# Editing a minibinder against Enterococcus 3-oxoacyl-[acyl-carrier-protein] reductase

Target sequence: MDYDESAIDRVLQINIKGATIFSKFFIQHLIDKETQGRIINISSISGQEGSSDALYGLSKAALLGLTKSLALRFSPQVLVNAVAPTMVDTEMMATIPEWRKKEYQQHHLIKDPVLPSDVADTVHFLLSEESSHYTGATFDLNNGGYLR

Starting binder sequence: EKWYLVNIGFGDDDDDDDDFFEFEEDDDDFDDDFEDFAKKAKDDEESFDDDDSSEGQEIAKEIAKKIKEKNGPKVSLVMVVAPDGSPALLIPIP

All structures and binding changes described here were predicted by a computational model, not measured.

## Design 1: F30M and E55D

F30M in the binder's first helix and E55D in its second left predicted binding about the same. The first edit replaced an aromatic ring with a flexible hydrophobic chain, and the second shortened an acid. Neither sequence could be placed reliably on the target, so the starting design remained the current lead.

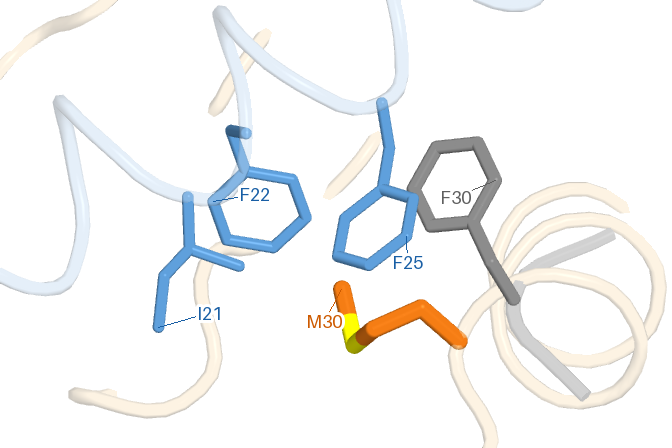
F30M near target I21, F22 and F25, with the old side chain gray, the new one orange and the target's residues blue. Only one of the repeated predictions is pictured each time, with dashes for its possible hydrogen bonds; the text goes by what most predictions agree on, which may be fewer bonds.

## Design 2: F20I and F23L

The loop edits F20I and F23L were computed to be roughly neutral. Both kept a hydrophobic side chain while removing a ring. The binder's placement stayed uncertain, and the edits were dropped.

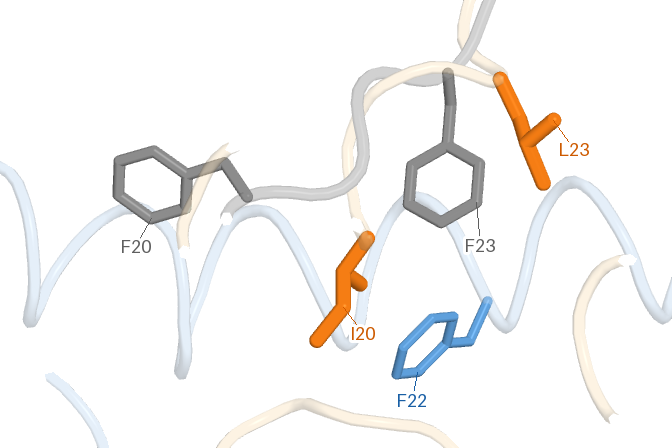
F23L and F20I, shown with target F22.

## Design 3: S53I and V80Y

With S53I in a loop and V80Y in the second strand, predicted binding hardly moved. Both edits added bulk, but there was still no dependable model of the complex, and the current lead stood.

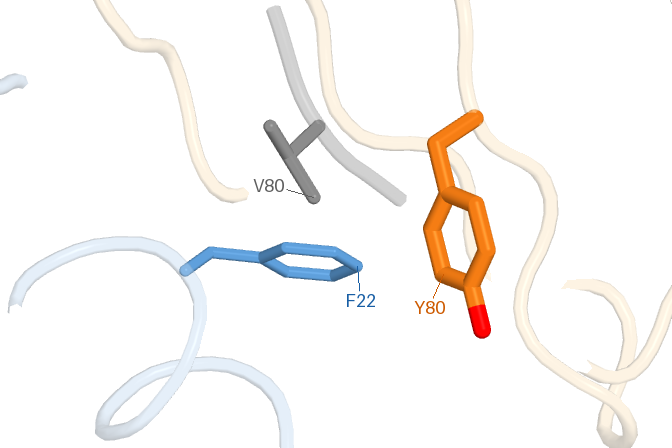
V80Y beside target F22.

## Design 4: N7S, E55K and E62L

Combining N7S in the first strand with E55K and E62L in the second helix gave a poorer predicted binder. The edits shortened a polar side chain, reversed one negative charge and removed another. With no trustworthy pose before or after, the loss could not be traced to a contact. None was kept.

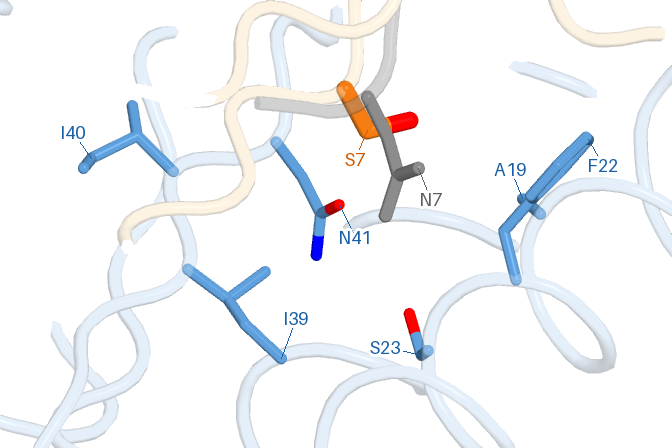
N7S among target A19, S23, I40 and N41.

## Design 5: Y4V and S86N

Y4V in the first strand and S86N in the third were predicted to strengthen binding. A credible pose emerged, with binder V4 resting against target L127, while binder N86 made no consistent contact. Valine is compact, hydrophobic and well suited to strands, so it may have fitted beside the leucine better than tyrosine, although the edits were not tested separately. This design became the current lead.

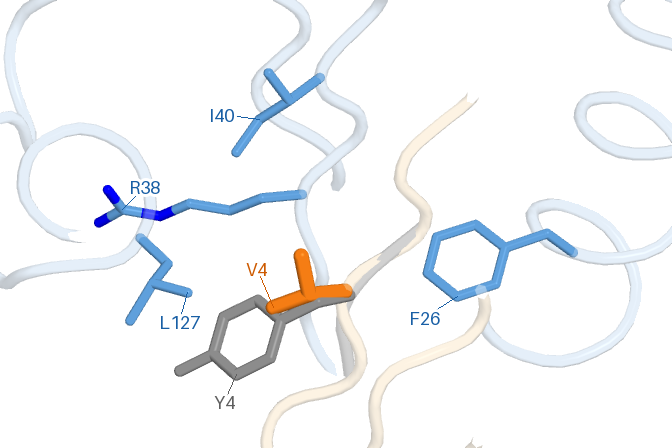
Y4V with target F26, R38, I40 and L127.

## Design 6: P92E

P92E, in the third strand, was predicted to stabilize the complex and was carried forward. Neither proline nor glutamate held a lasting contact with the target. Elsewhere, binder D84, A88 and L90 settled against target I14, F22 and F26, respectively, while binder F10 left target I14 and binder I59 left target P116.

The benefit therefore seemed indirect. Proline lacks a backbone amide hydrogen and restricts the chain, so replacing it may have let the strand sit differently.

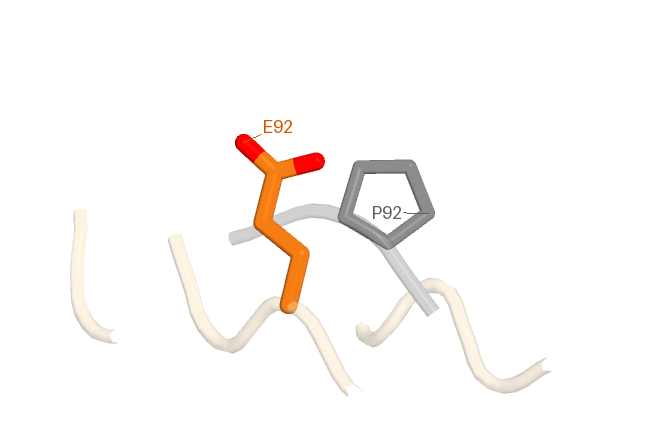
P92E, with no target residue near enough to be drawn.

## Design 7: W3H, D52E and N71Y

Together, W3H, D52E and N71Y made a better predicted binder, and all were kept. At the end of the second helix, binder N71 had only grazed target H124, whereas Y71 lay against both H124 and L127. Binder I67 also gained contact with target H124.

In the first strand, binder H3 preserved tryptophan's packing with target F26 and L30 and its backbone hydrogen bonding to R38, but lost that to Q36. Binder loop position 52 stayed uninvolved. The tyrosine ring's broader coverage of the target helix was a plausible source of the gain, though it was not isolated.

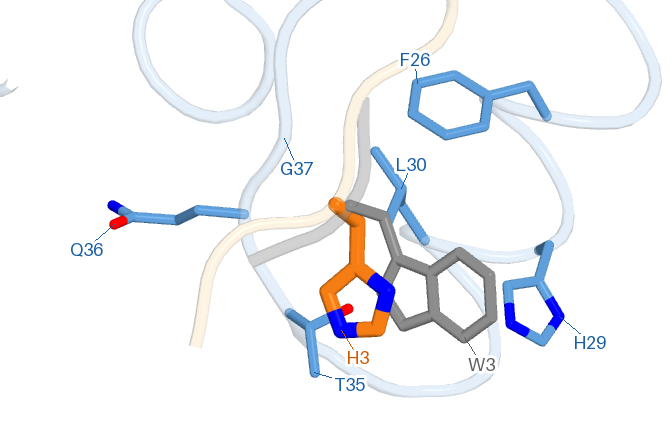
W3H near target F26, L30 and Q36.

## Design 8: K2R, A82G and N86T

K2R, A82G and N86T had little net effect on predicted binding. Like lysine, binder R2 formed a salt bridge with target E129, hydrogen-bonded to the L127 backbone and sat near the positive R38. It also added packing with target R38 and E129.

Binder T86 exchanged packing with target I14 for a hydrogen bond to its backbone and contact with G18 and F22. However, binder G82 nearly lost alanine's contact with target F22, and binder K66 left target H124. Gains and losses may have cancelled, and the current lead was retained.

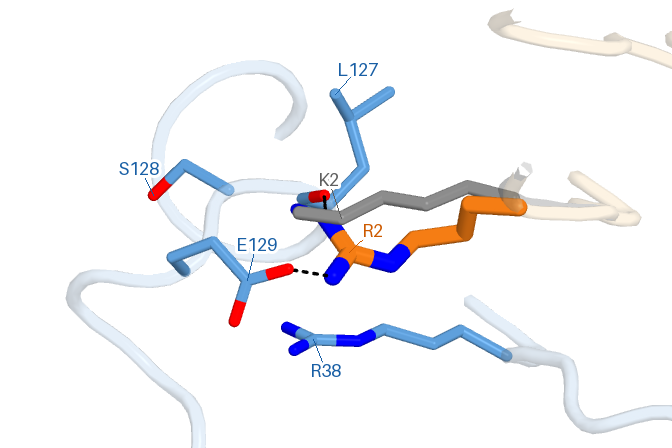
K2R alongside target R38, L127 and E129.

## Design 9: V4D and F30V

V4D with F30V was predicted to destabilize the complex severely. In the current lead, binder V4 nestled against target R38 and L127, and binder F30 against target F25. After the edits, no reliable pose remained.

Aspartate is a poor strand former and would put a charge beside the leucine, while valine at binder position 30 has less reach than phenylalanine. Either could have contributed, and both were discarded.

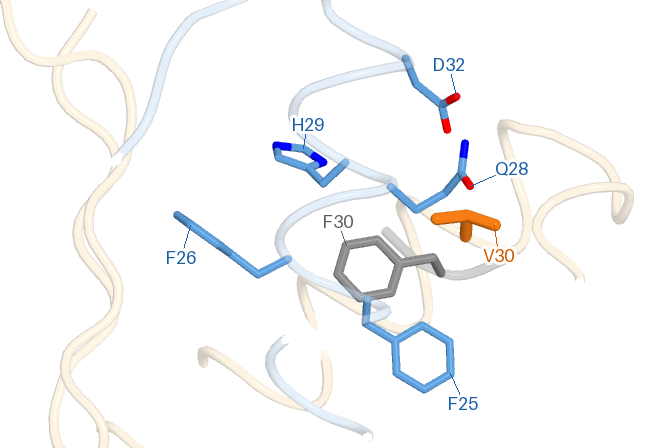
F30V near target F25, F26 and H29.

## Design 10: I91L

The conservative third-strand edit I91L was computed to be unfavorable. Both side chains merely brushed target L127, and binder F10 even gained a backbone hydrogen bond to target N15, so the contacts did not explain the loss. Isoleucine's stronger preference for strands may have mattered. It stayed in the current lead.

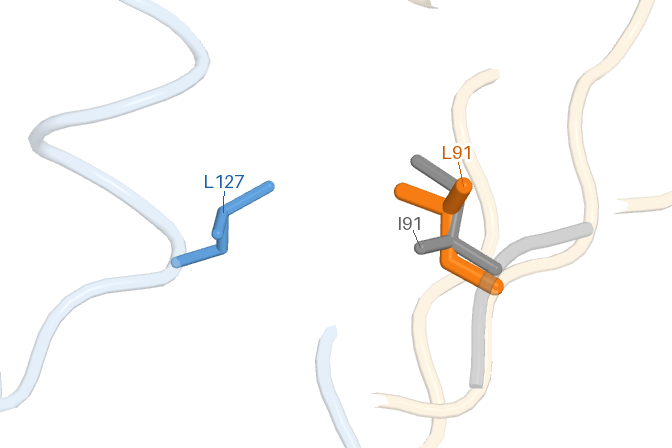
I91L next to target L127.

## Design 11: D15L and S54T

Predicted binding was essentially unchanged by the loop edits D15L and S54T. Binder D15 had skimmed target R10 and I14, whereas L15 leaned on target R100. Binder T54 made a faint new contact with target M92. Binder D12 also gained a hydrogen bond to target Y104, and binder D13 met target M92.

These added loop contacts brought no computed advantage, perhaps because flexible segments are costly to hold in place. The edits were not adopted.

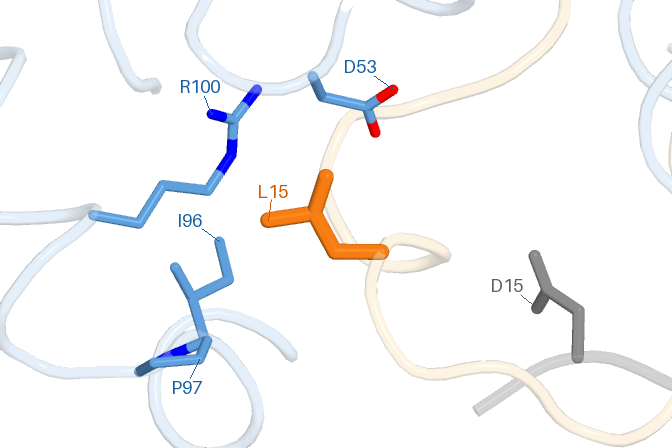
D15L with target D53, I96, P97 and R100.

## Design 12: L5Y, I8T and F23M

L5Y, I8T and F23M were predicted to weaken binding sharply. Binder Y5 kept leucine's packing with target F22, F26 and I39 and its backbone pairing with R38 and I40. Binder T8 still touched target I42 but lost the backbone hydrogen bond to K60. In the loop, binder M23 reached target F25, where phenylalanine had made no regular contact.

Binder N7 lost both its packing with target A19 and its hydrogen bond to S23, and binder E55 left target T90. New contacts from binder F10 to target Y56 and binder F34 to target F26 did not compensate. A bulkier residue at 5 or a more polar one at 8 may have disturbed the first strand's fit. The current lead was unchanged.

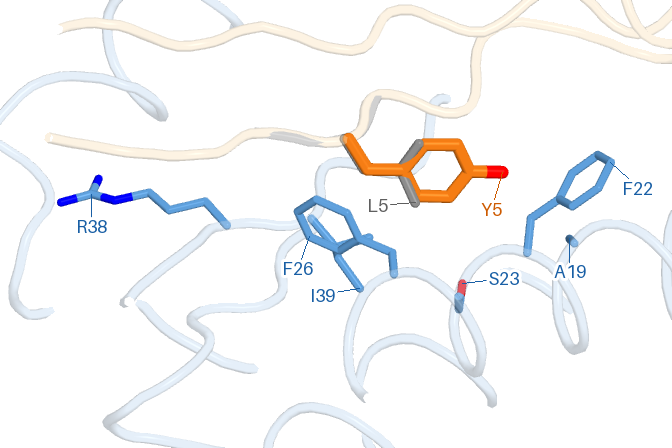
L5Y among target F22, S23, F26 and I39.

## Design 13: D13S and D17E

The loop edits D13S and D17E neither boosted nor diminished predicted binding appreciably. Binder D13's backbone hydrogen bond to target R10 gave way to a slight touch between serine and target Y3. Binder E17 just reached target R10, which aspartate had not contacted steadily. This loop again appeared to matter little, and neither edit was retained.

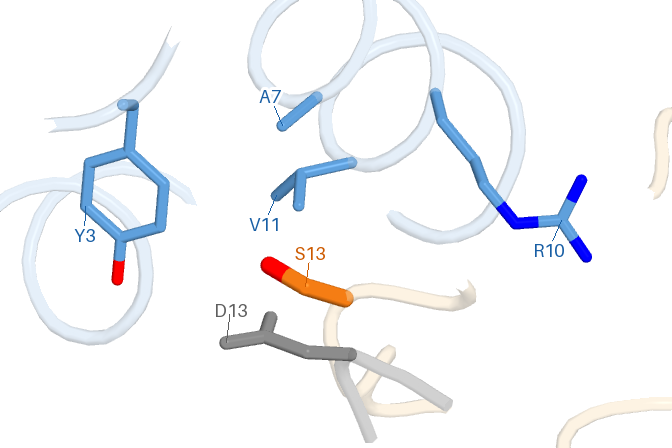
D13S near target Y3, A7 and R10.

## Design 14: E62A and P87V

E62A with P87V was predicted to boost binding, and this design became the current lead. In the second helix, binder E62 had lain against target P116 and S117, while A62 touched only P116. Third-strand position 87 had no persistent target contact with either residue.

Alanine favors helices and offers proline a small nonpolar surface, and valine suits a strand better than proline does. Either effect could have helped. Leucine at binder position 62 had been part of the unfavorable design 4, so removing the charge did not guarantee a gain.

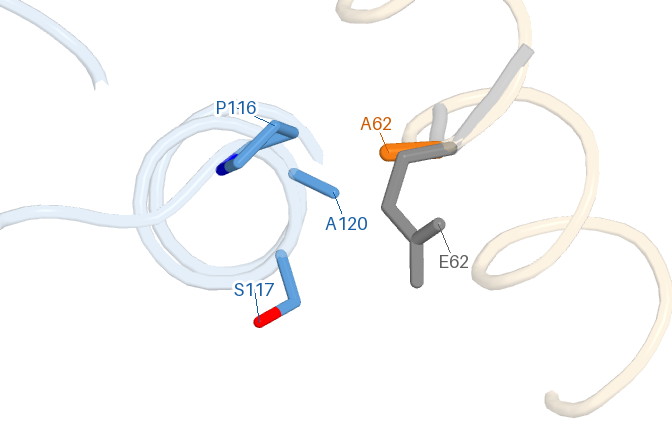
E62A facing target P116, S117 and A120.

## Design 15: L5K, F30W and D31Y

L5K, F30W and D31Y produced a far poorer predicted binder. Beforehand, binder L5 had been tucked among target F22, S23, F26 and I39, its backbone paired with R38 and I40. Binder F30 had met target F25, and binder D31 had hydrogen-bonded to target H29. The edited binder could no longer be positioned with confidence.

Burying lysine's charge in a largely hydrophobic site was a likely cause, but the enlarged rings at binder positions 30 and 31 could have shared the blame. All three edits were rejected.

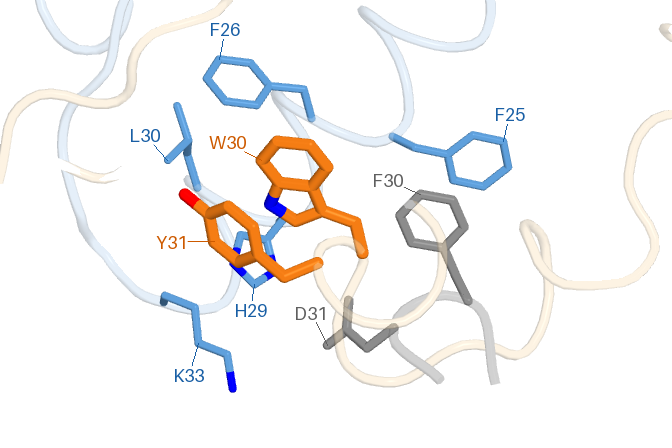
F30W and D31Y near target F25, F26 and H29.

## The resulting binder

Design 14 was the best overall, a far better predicted binder than the start, with a confidently modelled interface. It carried W3H, Y4V, D52E, E62A, N71Y, S86N, P87V and P92E.

Its sequence: EKHVLVNIGFGDDDDDDDDFFEFEEDDDDFDDDFEDFAKKAKDDEESFDDDESSEGQEIAKAIAKKIKEKYGPKVSLVMVVAPDGNVALLIEIP

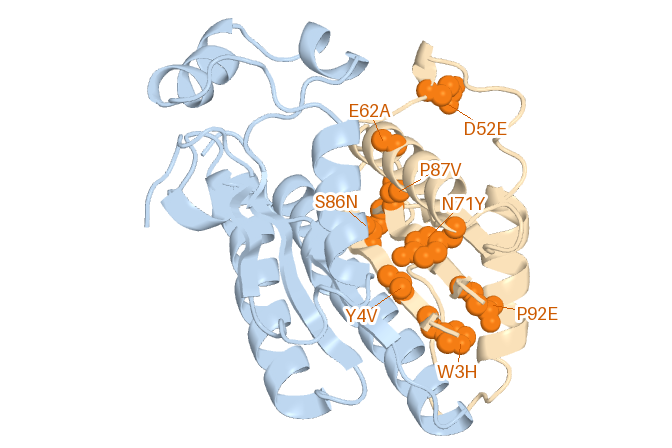
The whole final complex, with the target pale blue, the binder pale orange and side chains that differ from the start as orange spheres.

## What the predictions favor

The predictions favored a binder strand pairing backbone to backbone with target R38, I40 and I42, through binder H3, L5 and N7. Along it, they favored compact valine at 4 beside target L127, leucine at 5 among target F22, F26 and I39, and isoleucine at 8 against target I42. Binder N7 supplied hydrogen bonds to target S23 and N41, and a positive residue at binder position 2 paired with target E129.

On either side, the modelled interface relied mostly on nonpolar surfaces. Binder A62, I63, I67 and Y71 covered the target helix from P116 to L127, with binder K66 forming a salt bridge to target D121. Binder F23, F30, F37, V80 and A88 covered target I21, F22 and F25.

The predictions argued against prolines in the binder's third strand, leucine at 91, charges at 4 or 5, and pairing a bulkier residue at 5 with a polar one at 8. Of these, only P92E and I91L were tested alone, so the other lessons were less certain. Designs that edited only loops offered no predicted gain.